# Editing a nanobody against an MGMT family protein

Our target is an MGMT family protein from Corynebacterium pygosceleis.

Target sequence: MRRLRRASASIPEGMWASYGDVGAAIGTGARAVGTMLATGAGFTGAHRILRADGTVSEGFRWADDGDDRDPRSLLVAEGVVFTGAGRAARICRMEVDELRALISAPSPPG

Starting nanobody, numbered sequentially along the chain: DVQLVESGGGLVQPGGSLRLSCAASESNFSSNTMAWYRQGPGEQRELVAVITSRGIKKYADSVKGRFTISRDNAKNMVYLLMSNLRPEDTAVYYCNRGNGGPWGQGTQVTVSS

Modelled complex:
């Protein structure tokens, strides 16, 4: 949980990562990441974690029941480019090594 | 609310260089991912480069190794250093946060011998 909270918080606005990318960065698999997001709380940036094909998971839920924001609309507002196939552009995708570096760095400002 | 002003374009020969600037007026600039887009004649606007709030840089394949995006959070500026320019880089260049929202006027880059 703690490592997943750091990982999700480390994905900047306008970028995304797959469940598998996050899993690789924190030492677990994509399914475990999905389960932890579905059952845990306190995740910042959970909407920036997508399926490997760049789509929002059909099972996506905000941790807070009162949160009804549309994750795709948020991604667009943050600067993620979507292709004609409705998939988040690969130019906006984090590399696993980049994500590992951000997780290990001091907390971002603000 | 957000105003973006691009500058630094011009006419340049193939193989030449230009540095584009983007002045941003938004109050939370340092926390935003910023990007450069371009639109050539008769083409759709395309994403060229991205710089995250933490300084991670991404490029379209067509410009990798030739273009460098950077930011100066103290001045609310984003830059695009373009090197080894080619005629196909001819376009109006825009900075922006994302796919939508108001666009600035852009700055024209023309690469011609």
């Amino acid at each position: 949980m703690r490592r997943l909270r750091r990982a999700s918080a480390s994905i900047p606005e306008g970028m995304w990562a797959s469940y598998g990318d996050v899993g690789a960065a924190i030492g677990t698999g994509a399914r475990a990441v999905g389960t932890m997001l579905a059952t845990g709380a306190g995740f910042t940036g959970a909407h920036r974690i997508l399926r490997a094909d760049g789509t929002v998971s059909e099972g996506f839920r905000w941790a807070d029941d009162g949160d009804d924001r549309d994750p795709r609309s948020l991604l667009v507002a943050e600067g993620v480019v979507f292709t004609g196939a409705g998939r988040a552009a690969r130019i906006c995708r984090m590399e696993v090594d980049e994500l590992r570096a951000l997780i290990s760095a001091p907390s971002p400002p603000g | 609310d957000v105003q973006l002003v691009e500058s630094g374009g011009g006419l340049v020969q193939p193989g030449g260089s230009l540095r584009l600037s983007c002045a941003a007026s938004e109050s939370n600039f340092s926390s935003n991912t910023m990007a450069w887009y371009r639109q050539g004649p008769g083409e759709q606007r395309e994403l060229v480069a991205v710089i995250t709030s933490r300084g991670i840089k991404k490029y379209a394949d067509s410009v990798k190794g030739r273009f460098t995006i950077s930011r100066d959070n103290a001045k609310n500026m984003v830059y695009l250093l373009m090197s080894n320019l080619r005629p196909e880089d001819t376009a109006v260049y825009y900075c922006n946060r994302g796919n939508g929202g108001p666009w600035g006027q852009g700055t024209q880059v023309t690469v011609s011998s």

Every structure and binding outcome here is predicted by computation, not measured.

## G98R

We begin in the binder's CDR3, where Gly98, which grazes the target's Val76 and Gly79, becomes arginine. Of the two, parent sequence and variant, neither is predicted to be the better binder. The variant has no reliable pose to interpret, and we keep glycine.

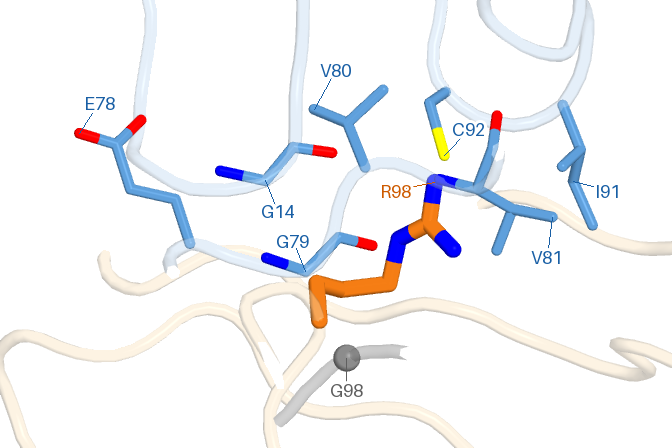
G98R on the parent's pose near the target's Gly14, Gly79 and Val81, with the old side chain gray, the new one orange and target residues blue. The close-ups each come from a single predicted structure, whose polar contacts are dashed; a bond that most other predictions lack is treated as absent in the text.

## S31E

Over in CDR1, Ser31 just brushes the target's Glu13. Making it glutamate is likely neutral for binding. The new side chain finds no lasting contact, which may explain why its charge matters so little. Serine stays.

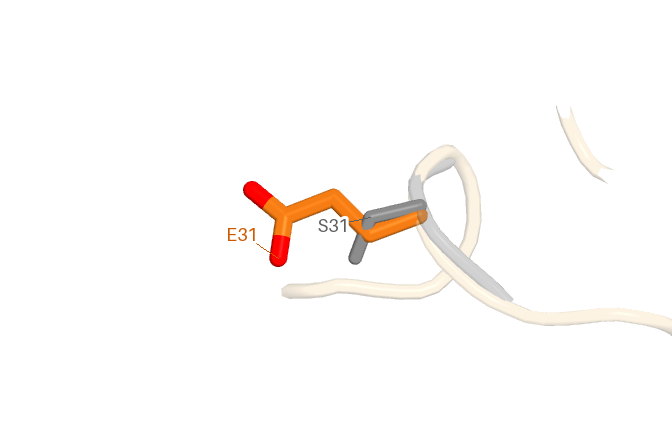
S31E, with the old binder laid onto the new pose and no target residue near enough to draw.

## T52L

Now take Thr52 in CDR2, which rests against the target's Pro12 and Met15, and make it leucine. This variant is predicted to be a far better binder than the parent sequence.

The pose shifts, and Leu52 lies against the target's Gly14 and Met15. The binder's Thr33 gains a hydrogen bond to the backbone of target Gly79, and its Lys64 a salt bridge to target Glu95. A greasier side chain probably suits the methionine, though the new pose may contribute too. We carry T52L forward.

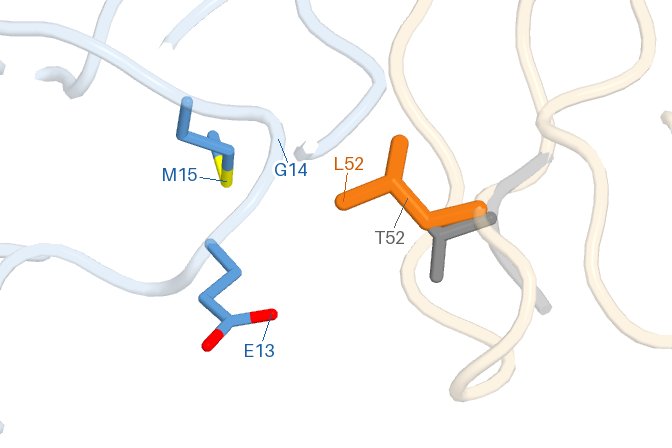
T52L beside the target's Glu13, Gly14 and Met15, with the old binder laid onto the new pose.

## G98R with Leu52 present

In this new parent sequence, the binder's Gly98 only skims the target's Val81. When it becomes arginine here, predicted affinity climbs.

Arg98 hydrogen-bonds to the backbones of the target's Gly14 and Gly79, and the pose moves again. The binder's Leu52 trades Gly14 for Met94, its Ile56 meets Glu98, its Lys58 bonds to the Arg93 backbone, and its Thr33 lets go of Gly79. Notice that this edit made no difference earlier: Leu52 may position the binder so that arginine can reach both loops. We keep G98R.

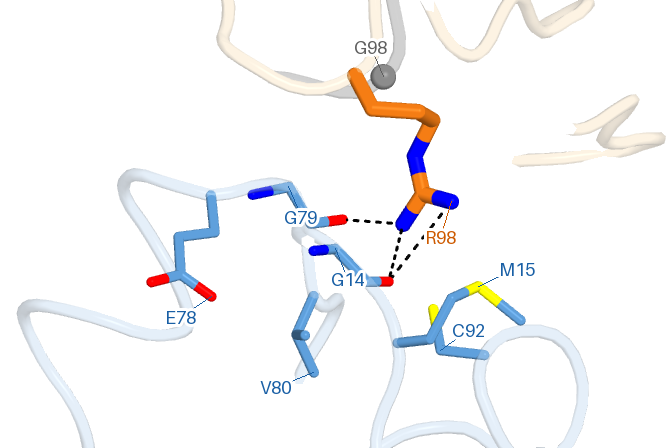
G98R near the target's Gly14, Met15 and Gly79, with the old binder laid onto the new pose.

## N32G

Asn32 in CDR1 has no persistent contact with the target. Benchmarked against the parent sequence, the glycine variant ranks about equally for predicted binding. Glycine makes no lasting contact either, so the side chain seems dispensable. We leave it as asparagine.

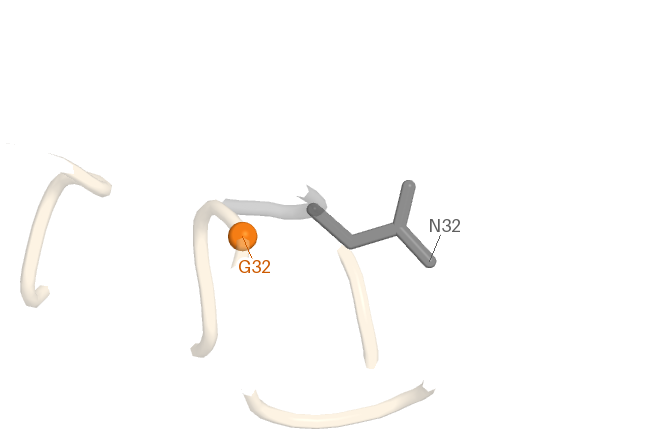
N32G, with no target residue close enough to draw.

## K58Y

Lys58 in CDR2 lies against the target's Met15 and Ile91, hydrogen-bonds to the Arg93 backbone and forms a salt bridge with Glu98. We swap it for tyrosine. Of the two, the parent sequence is by far the better predicted binder.

No dependable pose emerges. Tyrosine presumably cannot replace a flexible chain tipped with positive charge, so lysine stays.

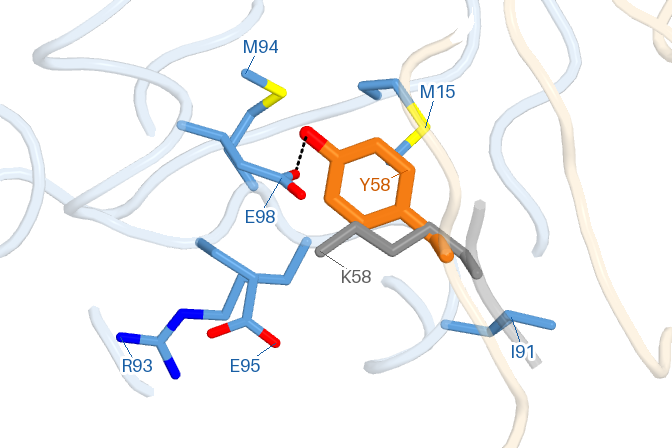
K58Y among the target's Met15, Ile91, Arg93 and Glu98.

## N99D

Asn99 in CDR3 lightly touches the target's Glu13, Ala77 and Glu78. Changing it to aspartate is likely very detrimental to binding.

Asp99 holds no stable contact. The shape has hardly changed, so the probable cause is negative charge beside the target's glutamates. Even a light contact can be sensitive, and we retain asparagine.

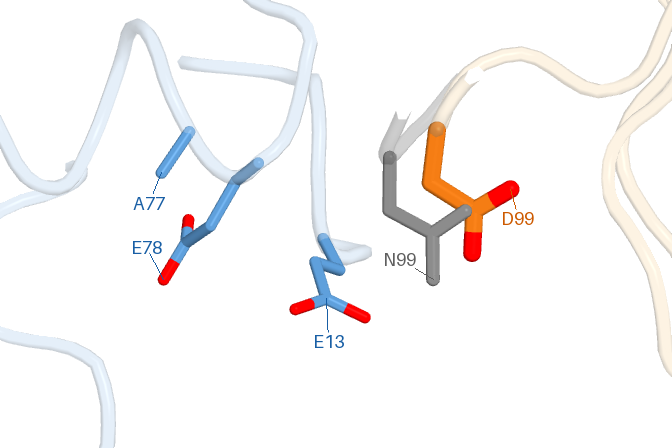
N99D near the target's Glu13, Ala77 and Glu78.

## R54N

Arg54 in CDR2 leans on the target's Leu102. With asparagine there, the variant is predicted to bind about as well as the parent sequence. The shorter side chain only grazes Leu102, suggesting that neither this packing nor the charge contributes much. Arginine remains.

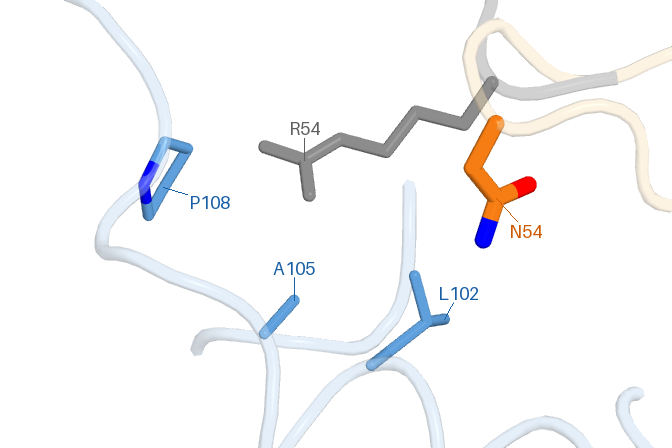
R54N near the target's Leu102, Ala105 and Pro108.

## R98W

Back to the binder's Arg98, with its hydrogen bonds to the target's Gly14 and Gly79 backbones. When it becomes tryptophan, predicted affinity drops sharply.

Yet Trp98 looks busy, bonding to the backbones of the target's Glu13 and Glu78 and pressing on Glu13, Gly14, Met15 and Cys92. Look elsewhere, though: the binder's Leu47, Val50 and Leu52 lose their packing on target Val81, Ile91 and Met15, respectively. The ring seems to win local contacts at the expense of the wider hydrophobic interface. We stay with arginine.

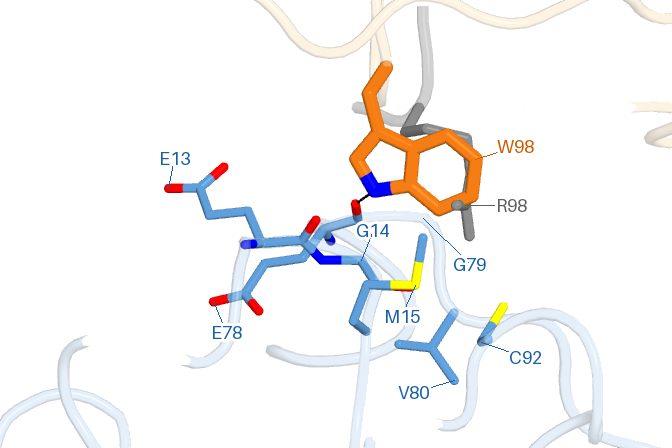
R98W among the target's Glu13, Gly14, Met15, Glu78, Gly79 and Cys92.

## L52F

The binder's Leu52 now nestles against the target's Pro12, Met15 and Met94. Set against the parent sequence, a phenylalanine variant ranks far lower for predicted binding. Its pose is uncertain, but a rigid ring may simply be too bulky for this space. Leucine stays.

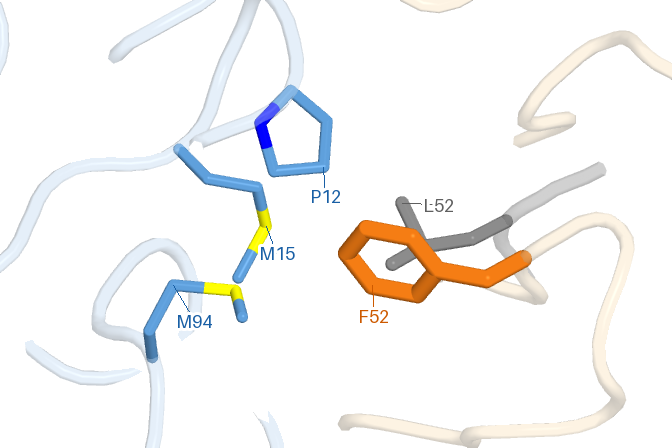
L52F beside the target's Pro12, Met15 and Met94.

## K58F

Next, phenylalanine replaces the binder's Lys58, which touches the target's Met15, Ile91, Arg93 and Glu98. Between variant and parent sequence, the predictions strongly favor the parent.

The variant finds no convincing pose. Tyrosine's hydroxyl, then, was probably not the problem, since both rings give up the salt bridge. We keep lysine.

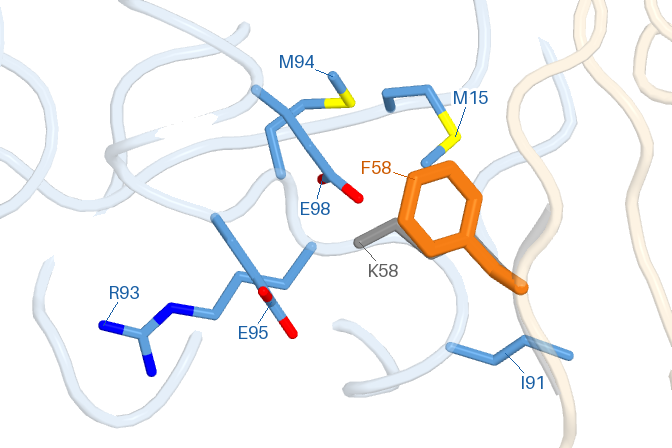
K58F on the parent's pose, near the target's Met15, Ile91, Arg93 and Glu98.

## I56Y

Ile56 in CDR2 sits against the target's Glu98 and Leu102, both helical residues. Tyrosine here is likely to harm binding severely. We have no trustworthy pose, so I can only suggest that this surface fits a compact hydrophobic side chain better. The edit is dropped.

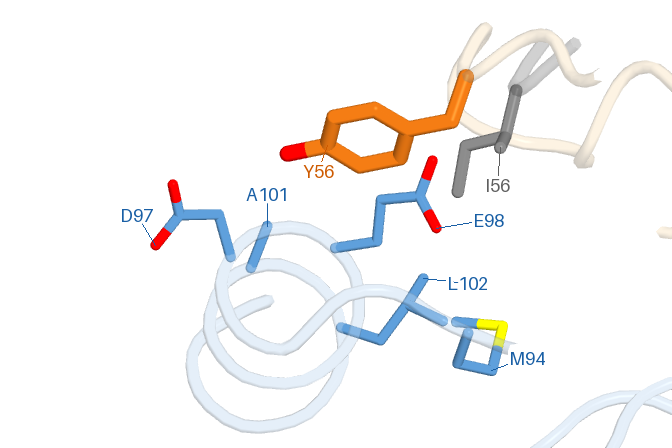
I56Y near the target's Met94, Glu98 and Leu102.

## I56D

Suppose the binder's Ile56, still against target Glu98 and Leu102, becomes aspartate. This variant is predicted to be a much worse binder than the parent sequence.

Asp56 touches the target's Glu98, putting like charges together, and no longer packs against Leu102. The binder's Leu52 and Asn99 gain contacts with target Glu98 and Glu13, respectively, but its Asp61 loses a salt bridge to target Arg90. Repulsion and lost hydrophobic packing plausibly both count. Isoleucine stays.

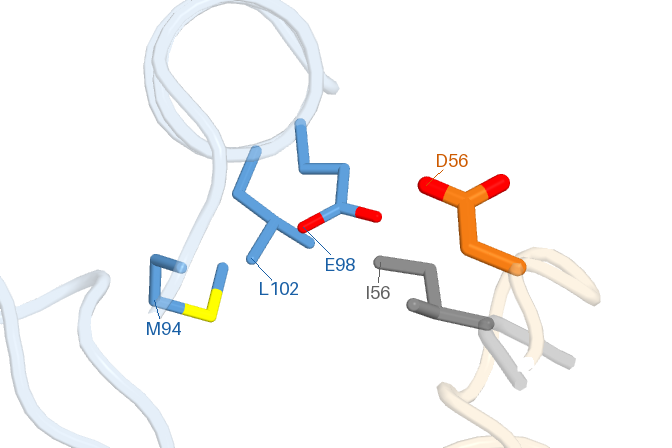
I56D beside the target's Met94, Glu98 and Leu102.

## L52Y

We return to the binder's Leu52, against the target's Pro12, Met15 and Met94, and put in tyrosine. Predicted affinity falls steeply, and no pose can be assigned with confidence. Taken with threonine and phenylalanine, this suggests a site that wants a medium-sized aliphatic side chain. We hold on to leucine.

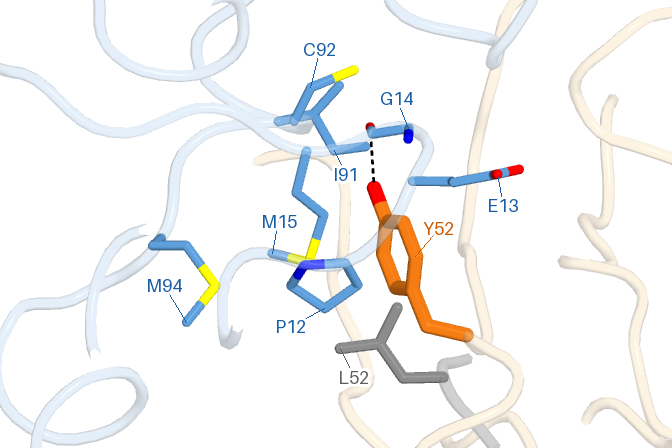
L52Y among the target's Pro12, Gly14, Met15 and Met94.

## T33Q

Thr33 in CDR1 has no consistent target contact at this stage. Benchmarked against the parent sequence, the glutamine variant ranks higher for predicted binding.

Gln33 hydrogen-bonds to the backbone of the target's Glu13, and the binder's Lys58 adds packing against target Glu98. Threonine bonded to that same backbone in the starting design, so glutamine's longer reach probably restores a contact lost as the pose moved. T33Q goes forward.

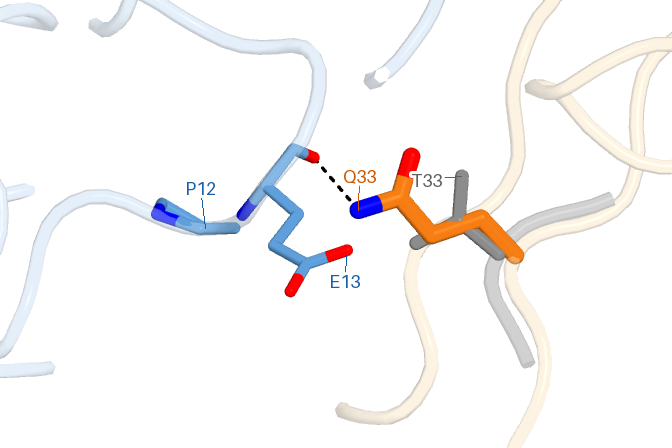
T33Q beside the target's Pro12 and Glu13.

## Y59H

Tyr59 in CDR2 makes only glancing contact with the target's Ile91, and we change it to histidine. Neither variant nor parent sequence comes out ahead in predicted binding. Histidine brushes Ile91 just as lightly, so little seems to depend on which ring is here. Tyrosine remains.

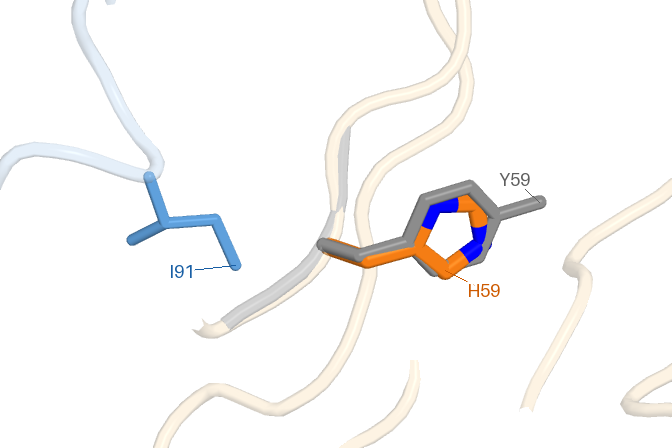
Y59H beside the target's Ile91.

## G101T

Gly101 in CDR3 makes no sustained contact with the target. Threonine here is likely neutral for binding. It makes none either, and although the binder's Asn99 gains a hydrogen bond to the backbone of target Ala77, that brings no evident benefit. We keep glycine.

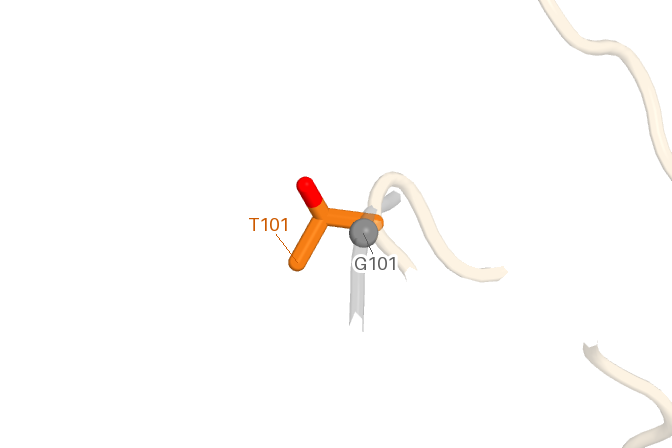
G101T, with no target residue within drawing range.

## K58I

The binder's Lys58 packs against the target's Met15, Ile91 and Glu98, with its hydrogen bond to Arg93 and salt bridge to Glu98 in place. With isoleucine there, the variant is predicted to bind far worse than the parent sequence.

Its pose is unresolved. An aliphatic replacement fares poorly, as the rings did, which points to a need for lysine's reach and charged tip. Lysine stays.

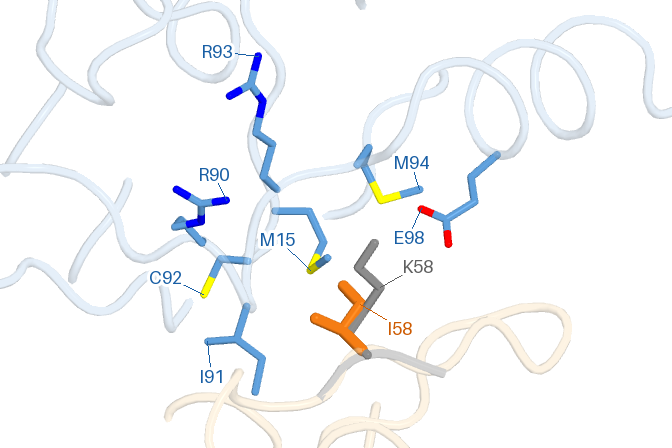
K58I on the parent's pose, near the target's Met15, Ile91, Arg93 and Glu98.

## What this target wants

The best design combines T52L, G98R and T33Q. It has a confidently modelled interface and is predicted to bind far better than the starting nanobody.

Final sequence: DVQLVESGGGLVQPGGSLRLSCAASESNFSSNQMAWYRQGPGEQRELVAVILSRGIKKYADSVKGRFTISRDNAKNMVYLLMSNLRPEDTAVYYCNRRNGGPWGQGTQVTVSS

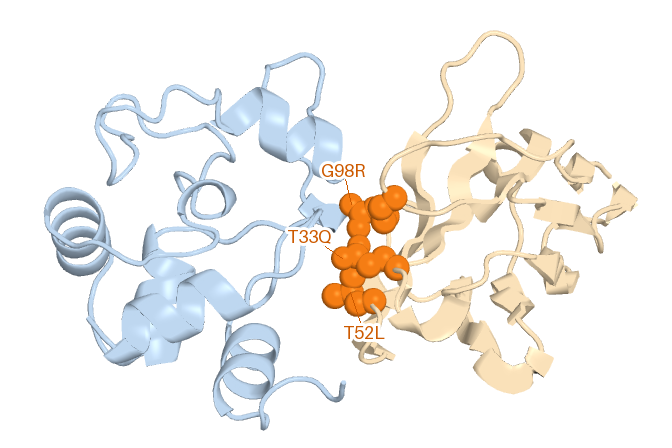
The whole final complex, target pale blue and binder pale orange, with side chains that differ from the start as orange spheres.

The predictions favor a CDR2 with leucine at 52 against the target's Met15 and Met94, isoleucine at 56 against its Glu98 and Leu102, and lysine at 58 reaching its Glu98 and Arg93 backbone. They also favor long hydrogen-bond donors for the target's loop backbones: glutamine at 33 for Glu13 and, once Leu52 is present, arginine at 98 for Gly14 and Gly79.

In the model, the binder's Leu47 and Val50 cover target Ile91, Leu47 also reaches Val81, and Asp61 pairs with target Arg90, though these positions go untested. Binder positions 31, 32, 54, 59 and 101 tolerate the edits tried.

Finally, the predictions argue against aromatic rings at binder positions 52, 56, 58 and 98, against trading Lys58 for a hydrophobic residue, and against negative charge at 56 or 99, beside the target's glutamates.